# Reshaping a minibinder for ribosomal protein bL17

Our target was bL17, a protein of the large ribosomal subunit of Polynucleobacter asymbioticus: MRHGNGLRKLNRTSSHRLAMLRNMSNSLLEHEVIKTTLPKAKELRMVVEPLITLGKKDNLANRRLAFNRTRDRDIVTKLFTELGPRYATRPGGYLRILKFGFRHGDNAPMALVELVDRPEVEETAVVAE

Our starting point was a minibinder of 63 residues: PSRREIFRRIRERFDSREDALFMYRVLMRLFGGDPEEIMRMLEGAETRNEIFEAVSRKIEENQ

Folding the sequences together gives this model.
């Protein structure tokens, strides 16, 4: 059955957008803080948070799923060896988005996206007051 | 400079404590937790947008 020919034609721009979103998610997982537009930050949350949840249970099926989505072996390794364990006790909400002004030229609303909470020293708790 | 002094200067420029805490964590991550470098940047940045510009520049340098 060749149901995909029309979809492939209609999806060329969507394929480029999906590749951009994958690259952006890999960048966030690698650097743990990135700058992007606010709409892309919201989309990025929907991609990255399931990946981190997937990394909490390290098995072959899950590693294959993660690779199919990220297409990057180093990102998969980090997901299962570092990020999954880091957020093991957190039920969700691994990203935070801060509104980050507007881009010159087109005035696009910008956002800063970070992975929340490394289990670091009490510094954040001290300043919370 | 102490962590409380750094946070106080950040807090003055943001509408909410939550946003200020967000920025504090980002600065500690980007500047390697170096309080002197962070405070020097904050002393040179009088507005929230100037902080944003400095953060943007640092992200581009590190990535």
């Amino acid at each position: 059955m060749r149901h995909g020919n029309g979809l492939r034609k209609l999806n060329r721009t969507s394929s480029h957008r999906l590749a951009m979103l994958r690259n952006m998610s890999n960048s966030l997982l690698e650097h743990e803080v990135i700058k992007t537009t606010l709409p892309k930050a919201k989309e990025l949350r929907m991609v990255v948070e399931p990946l981190i949840t997937l990394g909490k249970k390290d098995n072959l099926a899950n590693r294959r799923l993660a690779f199919n989505r990220t297409r990057d072996r180093d990102i998969v390794t980090k997901l299962f060896t570092e990020l999954g364990p880091r957020y093991a006790t957190r039920p969700g909400g691994y990203l935070r988005i801060l509104k980050f002004g507007f881009r010159h030229g087109d005035n696009a609303p910008m956002a800063l996206v970070e992975l929340v909470d490394r289990p670091e020293v009490e510094e954040t708790a001290v300043v919370a007051e | 400079p102490s962590r409380r002094e750094i946070f106080r200067r950040i807090r003055e420029r943001f509408d909410s404590r939550e946003d200020a805490l967000f920025m504090y964590r980002v600065l500690m991550r980007l500047f390697g937790g170096d309080p002197e470098e962070i405070m020097r940047m904050l002393e040179g940045a009088e507005t929230r947008n100037e902080i944003f510009e400095a953060v943007s520049r640092k992200i581009e340098e590190n990535q």

First, the site. The target's strands offered a hydrophobic surface, including Leu98, Phe100 and Leu112, alongside the charges of Lys35, Arg96 and Glu114. The binder laid its second and fourth helices against this surface, while its first helix reached target Glu123 and Val127.

All the structures and binding effects here were computed, and none was measured. We compared each variant with the current lead, meaning the best design up to that point, and changes were carried forward only when a variant replaced it.

## Phe22→Thr + Glu50→Ala + Phe52→Ile + Ser56→Val

This combination was predicted to diminish binding. Binder Phe22 had spread across target Arg96, Ile97, Leu98, Leu112 and Glu114, whereas threonine reached only Glu114. Binder Ile52 kept target Phe100 but lost Gly101, and Val56 traded a hydrogen bond to target Lys35 for added packing against Phe100. Position 50 had no lasting contact either way. Lost packing may have contributed, but we could not single out one change.

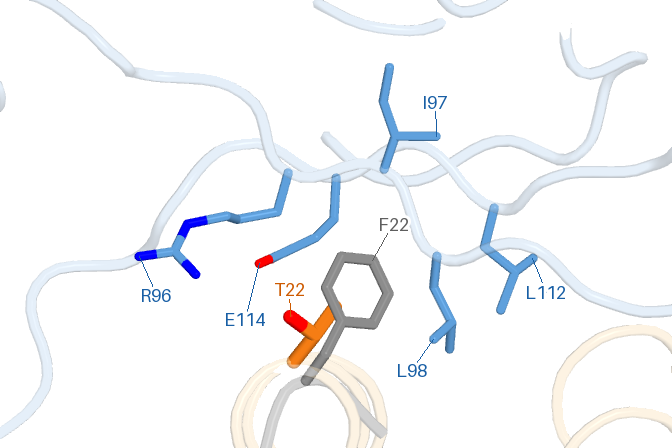
Phe22→Thr beside Arg96, Leu98, Leu112 and Glu114, with the old side chain gray, the new one orange and these target residues blue. The close-ups each come from a single predicted structure, whose polar contacts are dashed; the text counts only contacts that most of the models share.

## Phe22→Thr + Arg29→Lys

Predicted affinity was much higher, and this variant became the current lead. Binder Arg29 had paired with target Glu32 and Glu114, but sat near the positive Arg118. Lysine paired with Glu114 and Asp117, kept the hydrogen bond to the target's Leu115 backbone, and avoided that like charge. On the same helix, the smaller Thr22 touched target Leu98 and Glu114, while binder Met23, Arg25 and Val26 gained packing. Together, the changes may have let the helix settle more snugly.

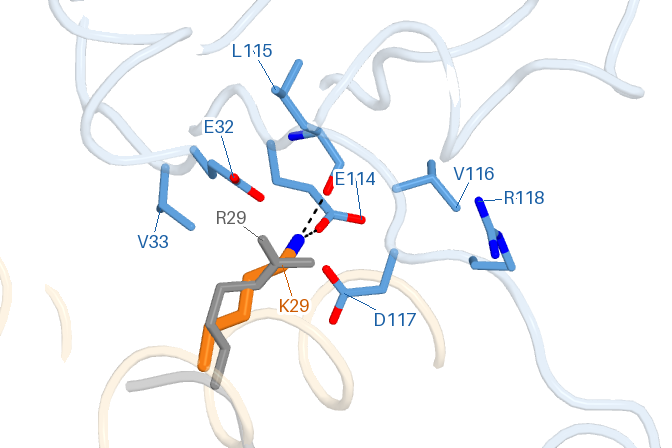
Arg29→Lys among target Glu32, Glu114, Leu115, Asp117 and Arg118.

## Arg3→Glu + Glu5→Ser + Phe7→Tyr + Val26→Ile

The modelled interface improved, and all four changes were carried forward. In the binder's first helix, Arg3 had only grazed target Val126; glutamate rested against it and formed a salt bridge with target Arg118. Binder Tyr7 added target Val126 to the existing Val127 contact, while position 5 stayed out of the interface. Binder Ile26 met the same target residues as valine, Val33, Leu112 and Glu114, perhaps filling the space between them better.

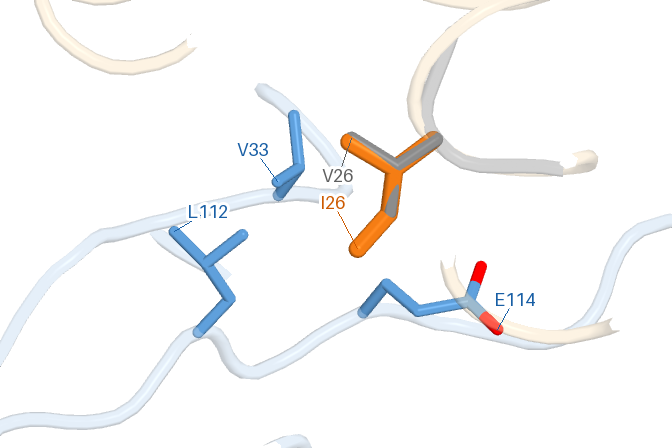
Val26→Ile beside target Val33, Leu112 and Glu114.

## Ile26→Phe + Val55→Met + Gln63→Asn

The calculation strongly disfavored this variant and could not place it reliably. In the current lead, Ile26 and Val55 both leaned on target Leu112, and Gln63 hydrogen-bonded to the target's Val33 backbone. Crowding near Leu112 or a shorter reach at position 63 seemed plausible, but we had no trustworthy new contacts to check.

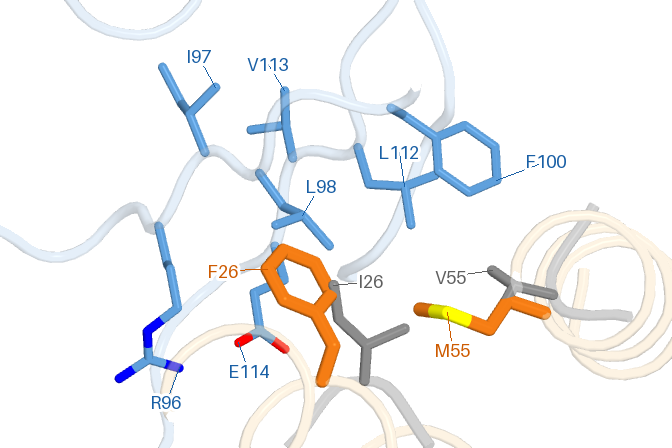
Ile26→Phe + Val55→Met with target Leu98, Phe100, Leu112 and Glu114.

## Tyr7→Asp + Arg17→Tyr + Lys29→Asn + Glu60→Asp

These changes were predicted to be severely damaging, and the binding arrangement became uncertain. Binder Tyr7 and Arg17 had covered target Val127, while Glu60 only brushed target Lys35. Aspartate at position 7 probably suited a valine surface poorly, and a neutral asparagine at 29 could not reproduce lysine's salt bridges.

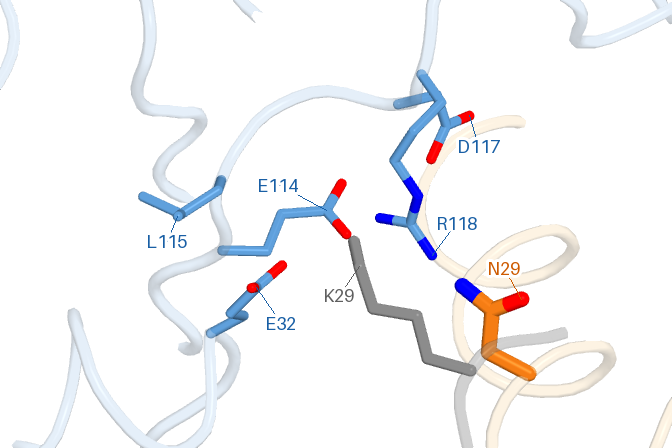
Lys29→Asn with target Glu32, Glu114 and Asp117.

## Arg25→Asn + Ile26→Arg

Predicted affinity was far lower, with no dependable placement of the binder. Its Arg25 had bridged target Glu114 and Glu123, and Ile26 had lain against target Val33 and Leu112. The pair thus removed a charge from acidic partners and added one at a largely hydrophobic spot. Either could have been costly.

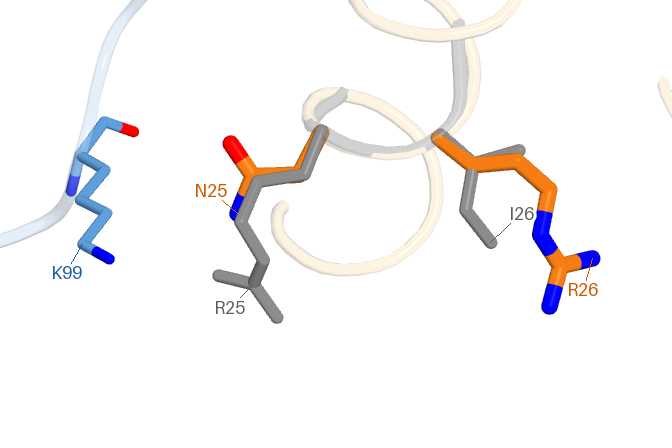
Arg25→Asn + Ile26→Arg near target Lys99, with the old binder laid onto the new pose.

## Phe52→Ile + Ser56→Ile

This pair was predicted to boost binding and entered the current lead. On the binder's fourth helix, Ile52 still touched target Phe100. Ile56 gave up serine's hydrogen bond to target Lys35 and packed against both Lys35 and Phe100, a reminder that lysine's long carbon chain can serve as a packing surface. Binder Arg48 also gained a hydrogen bond to the target's Lys99 backbone, and binder Glu60 a salt bridge with Lys35.

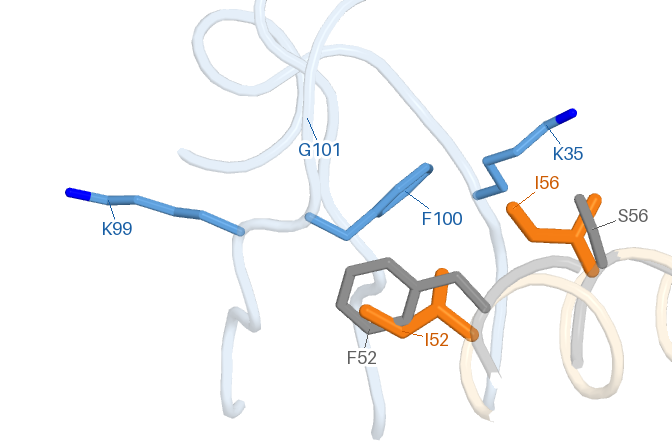
Phe52→Ile + Ser56→Ile beside target Lys35, Lys99 and Phe100.

## Ile26→Arg + Ile59→Trp

The calculation heavily disfavored these changes and found no convincing way to seat the binder. Its Ile59 had lightly touched target Val33, Ile34, Lys35 and Leu112, where tryptophan may have been too bulky. Arginine at binder position 26 was again a suspect, though again it came with another change.

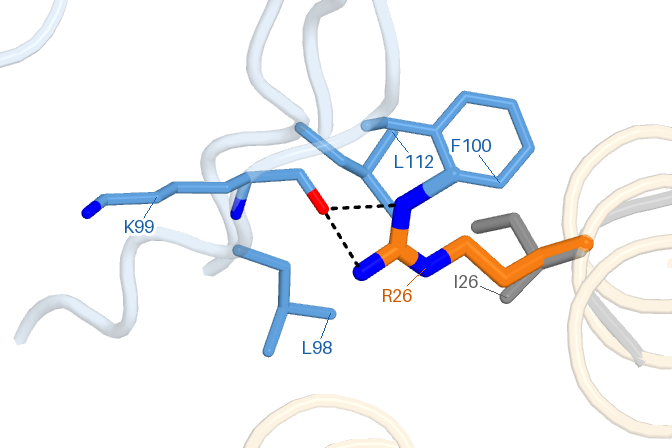
Ile26→Arg near target Leu98, Phe100 and Leu112, with the old binder laid onto the new pose.

## Tyr24→Asp + Ile52→Trp

Here predicted affinity was sharply lower, and the complex was too uncertain to interpret. Binder Tyr24 had rested on target Arg118, and Ile52 on target Phe100. Position 52 had accommodated phenylalanine earlier, so any difficulty there might have reflected tryptophan's greater size. Losing the tyrosine ring was another possibility.

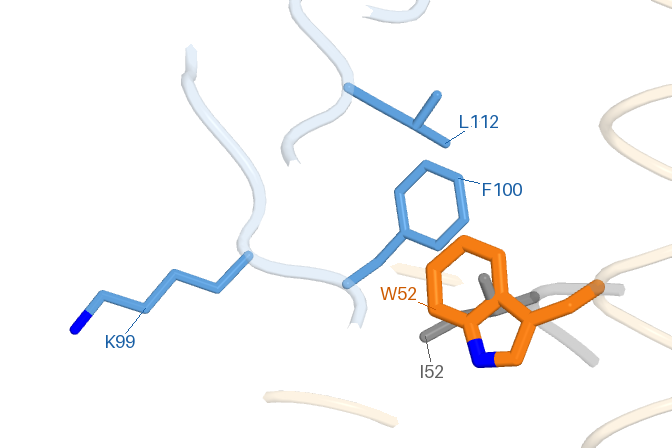
Ile52→Trp with target Lys99, Phe100 and Leu112.

## Thr22→Val + Ile26→Ala + Glu46→Asp

With these changes, the modelled interface deteriorated. Binder Val22 added contacts with target Arg96 and Leu98, but Ala26 lost target Leu112 and Glu114 and scarcely reached Val33. Binder Lys29 also lost its salt bridge to target Asp117, while loop position 46 remained unengaged. A gap left by alanine was a reasonable inference.

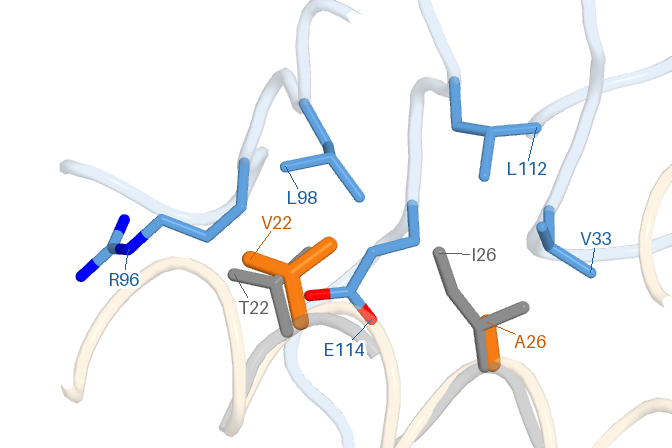
Thr22→Val + Ile26→Ala with target Val33, Arg96, Leu98, Leu112 and Glu114.

## Arg48→Glu + Gln63→Asn

This variant was predicted to be highly damaging. Binder Arg48 had hydrogen-bonded to the target's Lys99 backbone, whereas glutamate found no steady partner. At the binder's tip, Gln63 had packed against target His31 and bonded to the Val33 backbone; Asn63 made a backbone hydrogen bond to His31 instead. The original bonds may have pinned opposite ends of the fourth helix, though we could not separate their contributions.

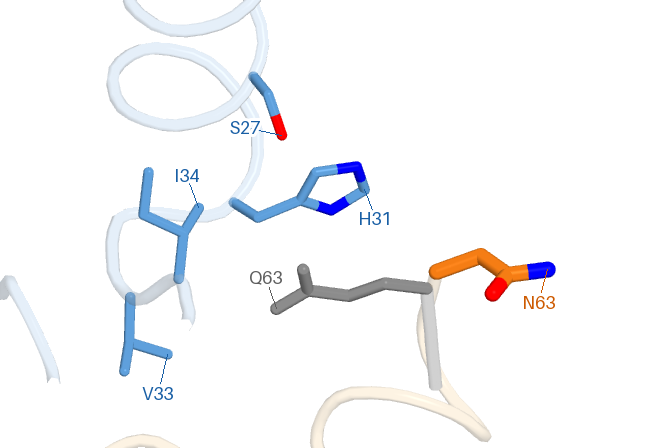
Gln63→Asn beside target Ser27, His31, Val33 and Ile34.

## Thr22→Ser + Ile56→Val

Trimming these side chains was predicted to be tolerated, with about equal binding, so the current lead stayed. Binder Ser22 hydrogen-bonded to target Glu114 where threonine had packed, and Val56 kept target Lys35 but lost Phe100. Binder Lys29 switched its salt bridge from target Glu114 to Glu32 and released the Leu115 backbone. Gains and losses apparently balanced.

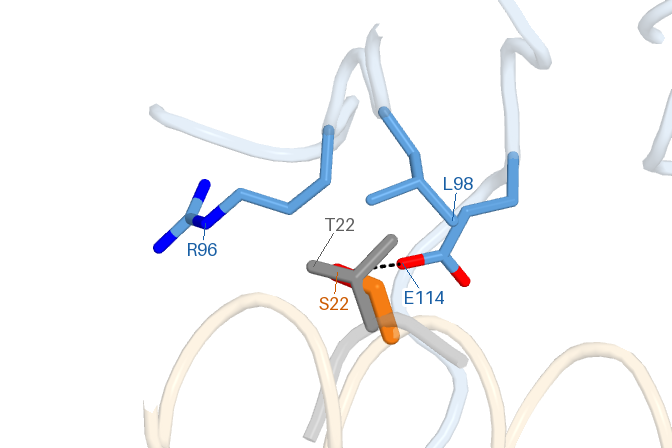
Thr22→Ser beside target Arg96, Leu98 and Glu114.

## Glu3→Arg + Lys29→Arg + Ile56→Ser

Restoring these starting residues was predicted to diminish binding greatly, and no reliable pose emerged. Binder Glu3 had paired with target Arg118, Lys29 with target Glu114 and Asp117, and Ile56 had covered target Lys35 and Phe100. Repulsion near Arg118 and reduced packing were both possible causes.

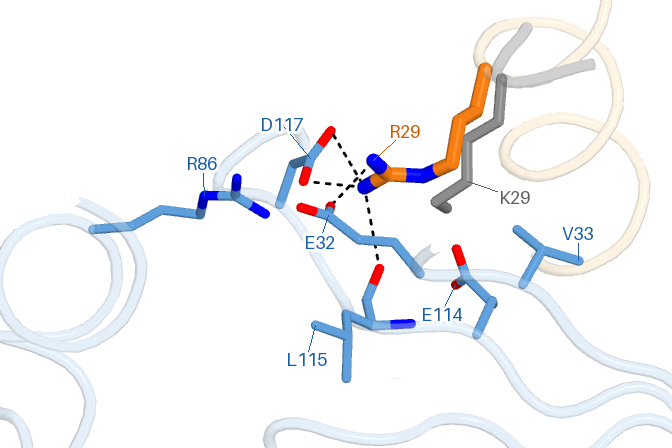
Lys29→Arg with target Glu32, Arg86, Glu114 and Asp117.

## Thr22→Phe + Lys29→Arg

Predicted affinity was much lower for this reversal. Yet binder Phe22 regained its broad footprint, and Arg29 formed salt bridges with target Glu32, Glu114 and Asp117. So what was lost? Binder Arg25 no longer packed against target Glu114, nor Glu3 against target Val126, and Arg29 lay near another positive charge, target Arg86. The larger pair may have made its own contacts at the expense of the overall fit.

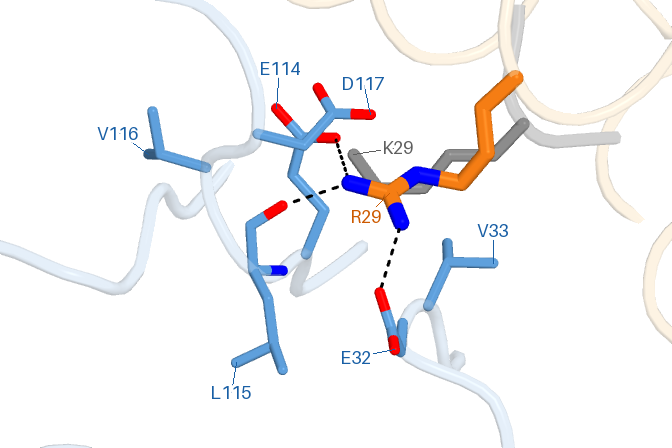
Lys29→Arg among target Glu32, Val33, Glu114, Leu115 and Asp117.

## Met28→Arg + Glu46→Asp + Glu60→Asp

This variant was predicted to be advantageous and became the current lead. Binder Met28 had lacked a steady partner, whereas arginine lay against target Arg118, which binder Tyr24 now left. Binder Asp60 preserved the salt bridge to target Lys35, and position 46 remained out of contact. Arginines can stack despite their like charges, but the contacts did not clearly explain the gain.

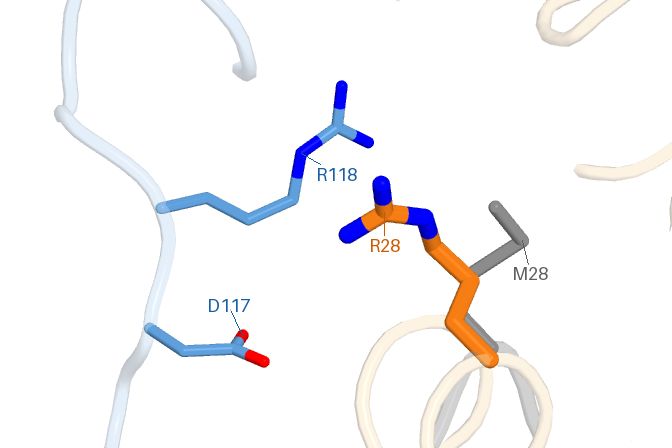
Met28→Arg beside target Asp117 and Arg118.

## Asp19→Met + Arg25→Tyr

The modelled interface deteriorated badly. Binder Arg25 had stretched along target Val116 and Arg118 and formed salt bridges with Glu114 and Glu123; tyrosine retained only the Arg118 contact. Binder Met19 merely skimmed target Leu98, where aspartate had packed, and binder Glu3 lost its salt bridge. Removing the positive charge between the target's glutamates probably contributed.

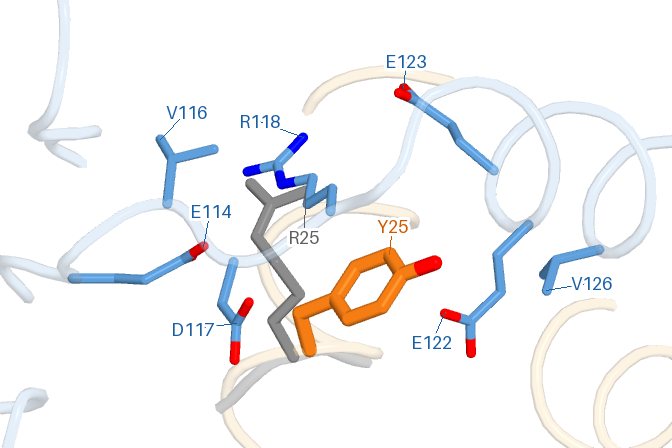
Arg25→Tyr among target Glu114, Val116, Arg118 and Glu123.

## Tyr7→Phe + Ile26→Met + Ile56→Val

These changes were disfavored by the calculation. Binder Phe7 and Val56 kept their predecessors' partners, and Met26 even added target Val113, although binder Arg25 lost its packing against target Arg118. Such similar contacts explained little; flexible methionine may have fitted less well than branched isoleucine.

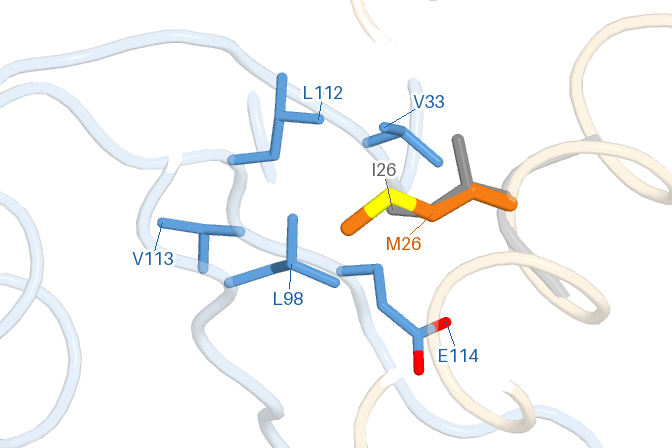
Ile26→Met with target Val33, Leu112, Val113 and Glu114.

## What bL17 asked of a binder

The best design overall carried Arg3→Glu + Glu5→Ser + Phe7→Tyr + Phe22→Thr + Val26→Ile + Met28→Arg + Arg29→Lys + Glu46→Asp + Phe52→Ile + Ser56→Ile + Glu60→Asp. Its interface was confidently modelled, and its predicted binding was far better than the starting design's.

Its sequence was: PSERSIYRRIRERFDSREDALTMYRILRKLFGGDPEEIMRMLEGADTRNEIIEAVIRKIDENQ

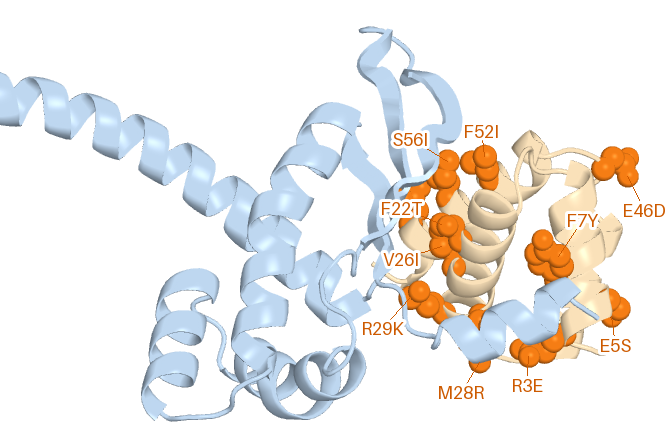
The final complex, with the target pale blue, the binder pale orange and side chains that differ from the start as orange spheres.

So, what should we take away? On the binder's second helix, the predictions favored a hydrophobic residue flanked by positive charges: Ile26 against target Val33 and Leu112, Arg25 between target Glu114 and Glu123, and Lys29 facing target Glu114 and Asp117. They preferred a small polar residue at 22 together with that lysine over the bulkier phenylalanine and arginine pair.

Along the fourth helix and tail, they favored branched hydrophobic residues at 52 and 56 near target Phe100, an acid at 60 for target Lys35, and long hydrogen-bonding side chains at 48 and 63 to reach the target's backbone. On the other flank, binder Glu3 and Arg28 met target Arg118, while Tyr7 covered target Val126 and Val127.

The predictions disfavored variants that removed the charge at binder position 25 or 29, put alanine, methionine, phenylalanine or arginine at 26, or introduced tryptophan at 52 or 59. Every variant combined several changes, so each of these preferences remained an inference about the individual position.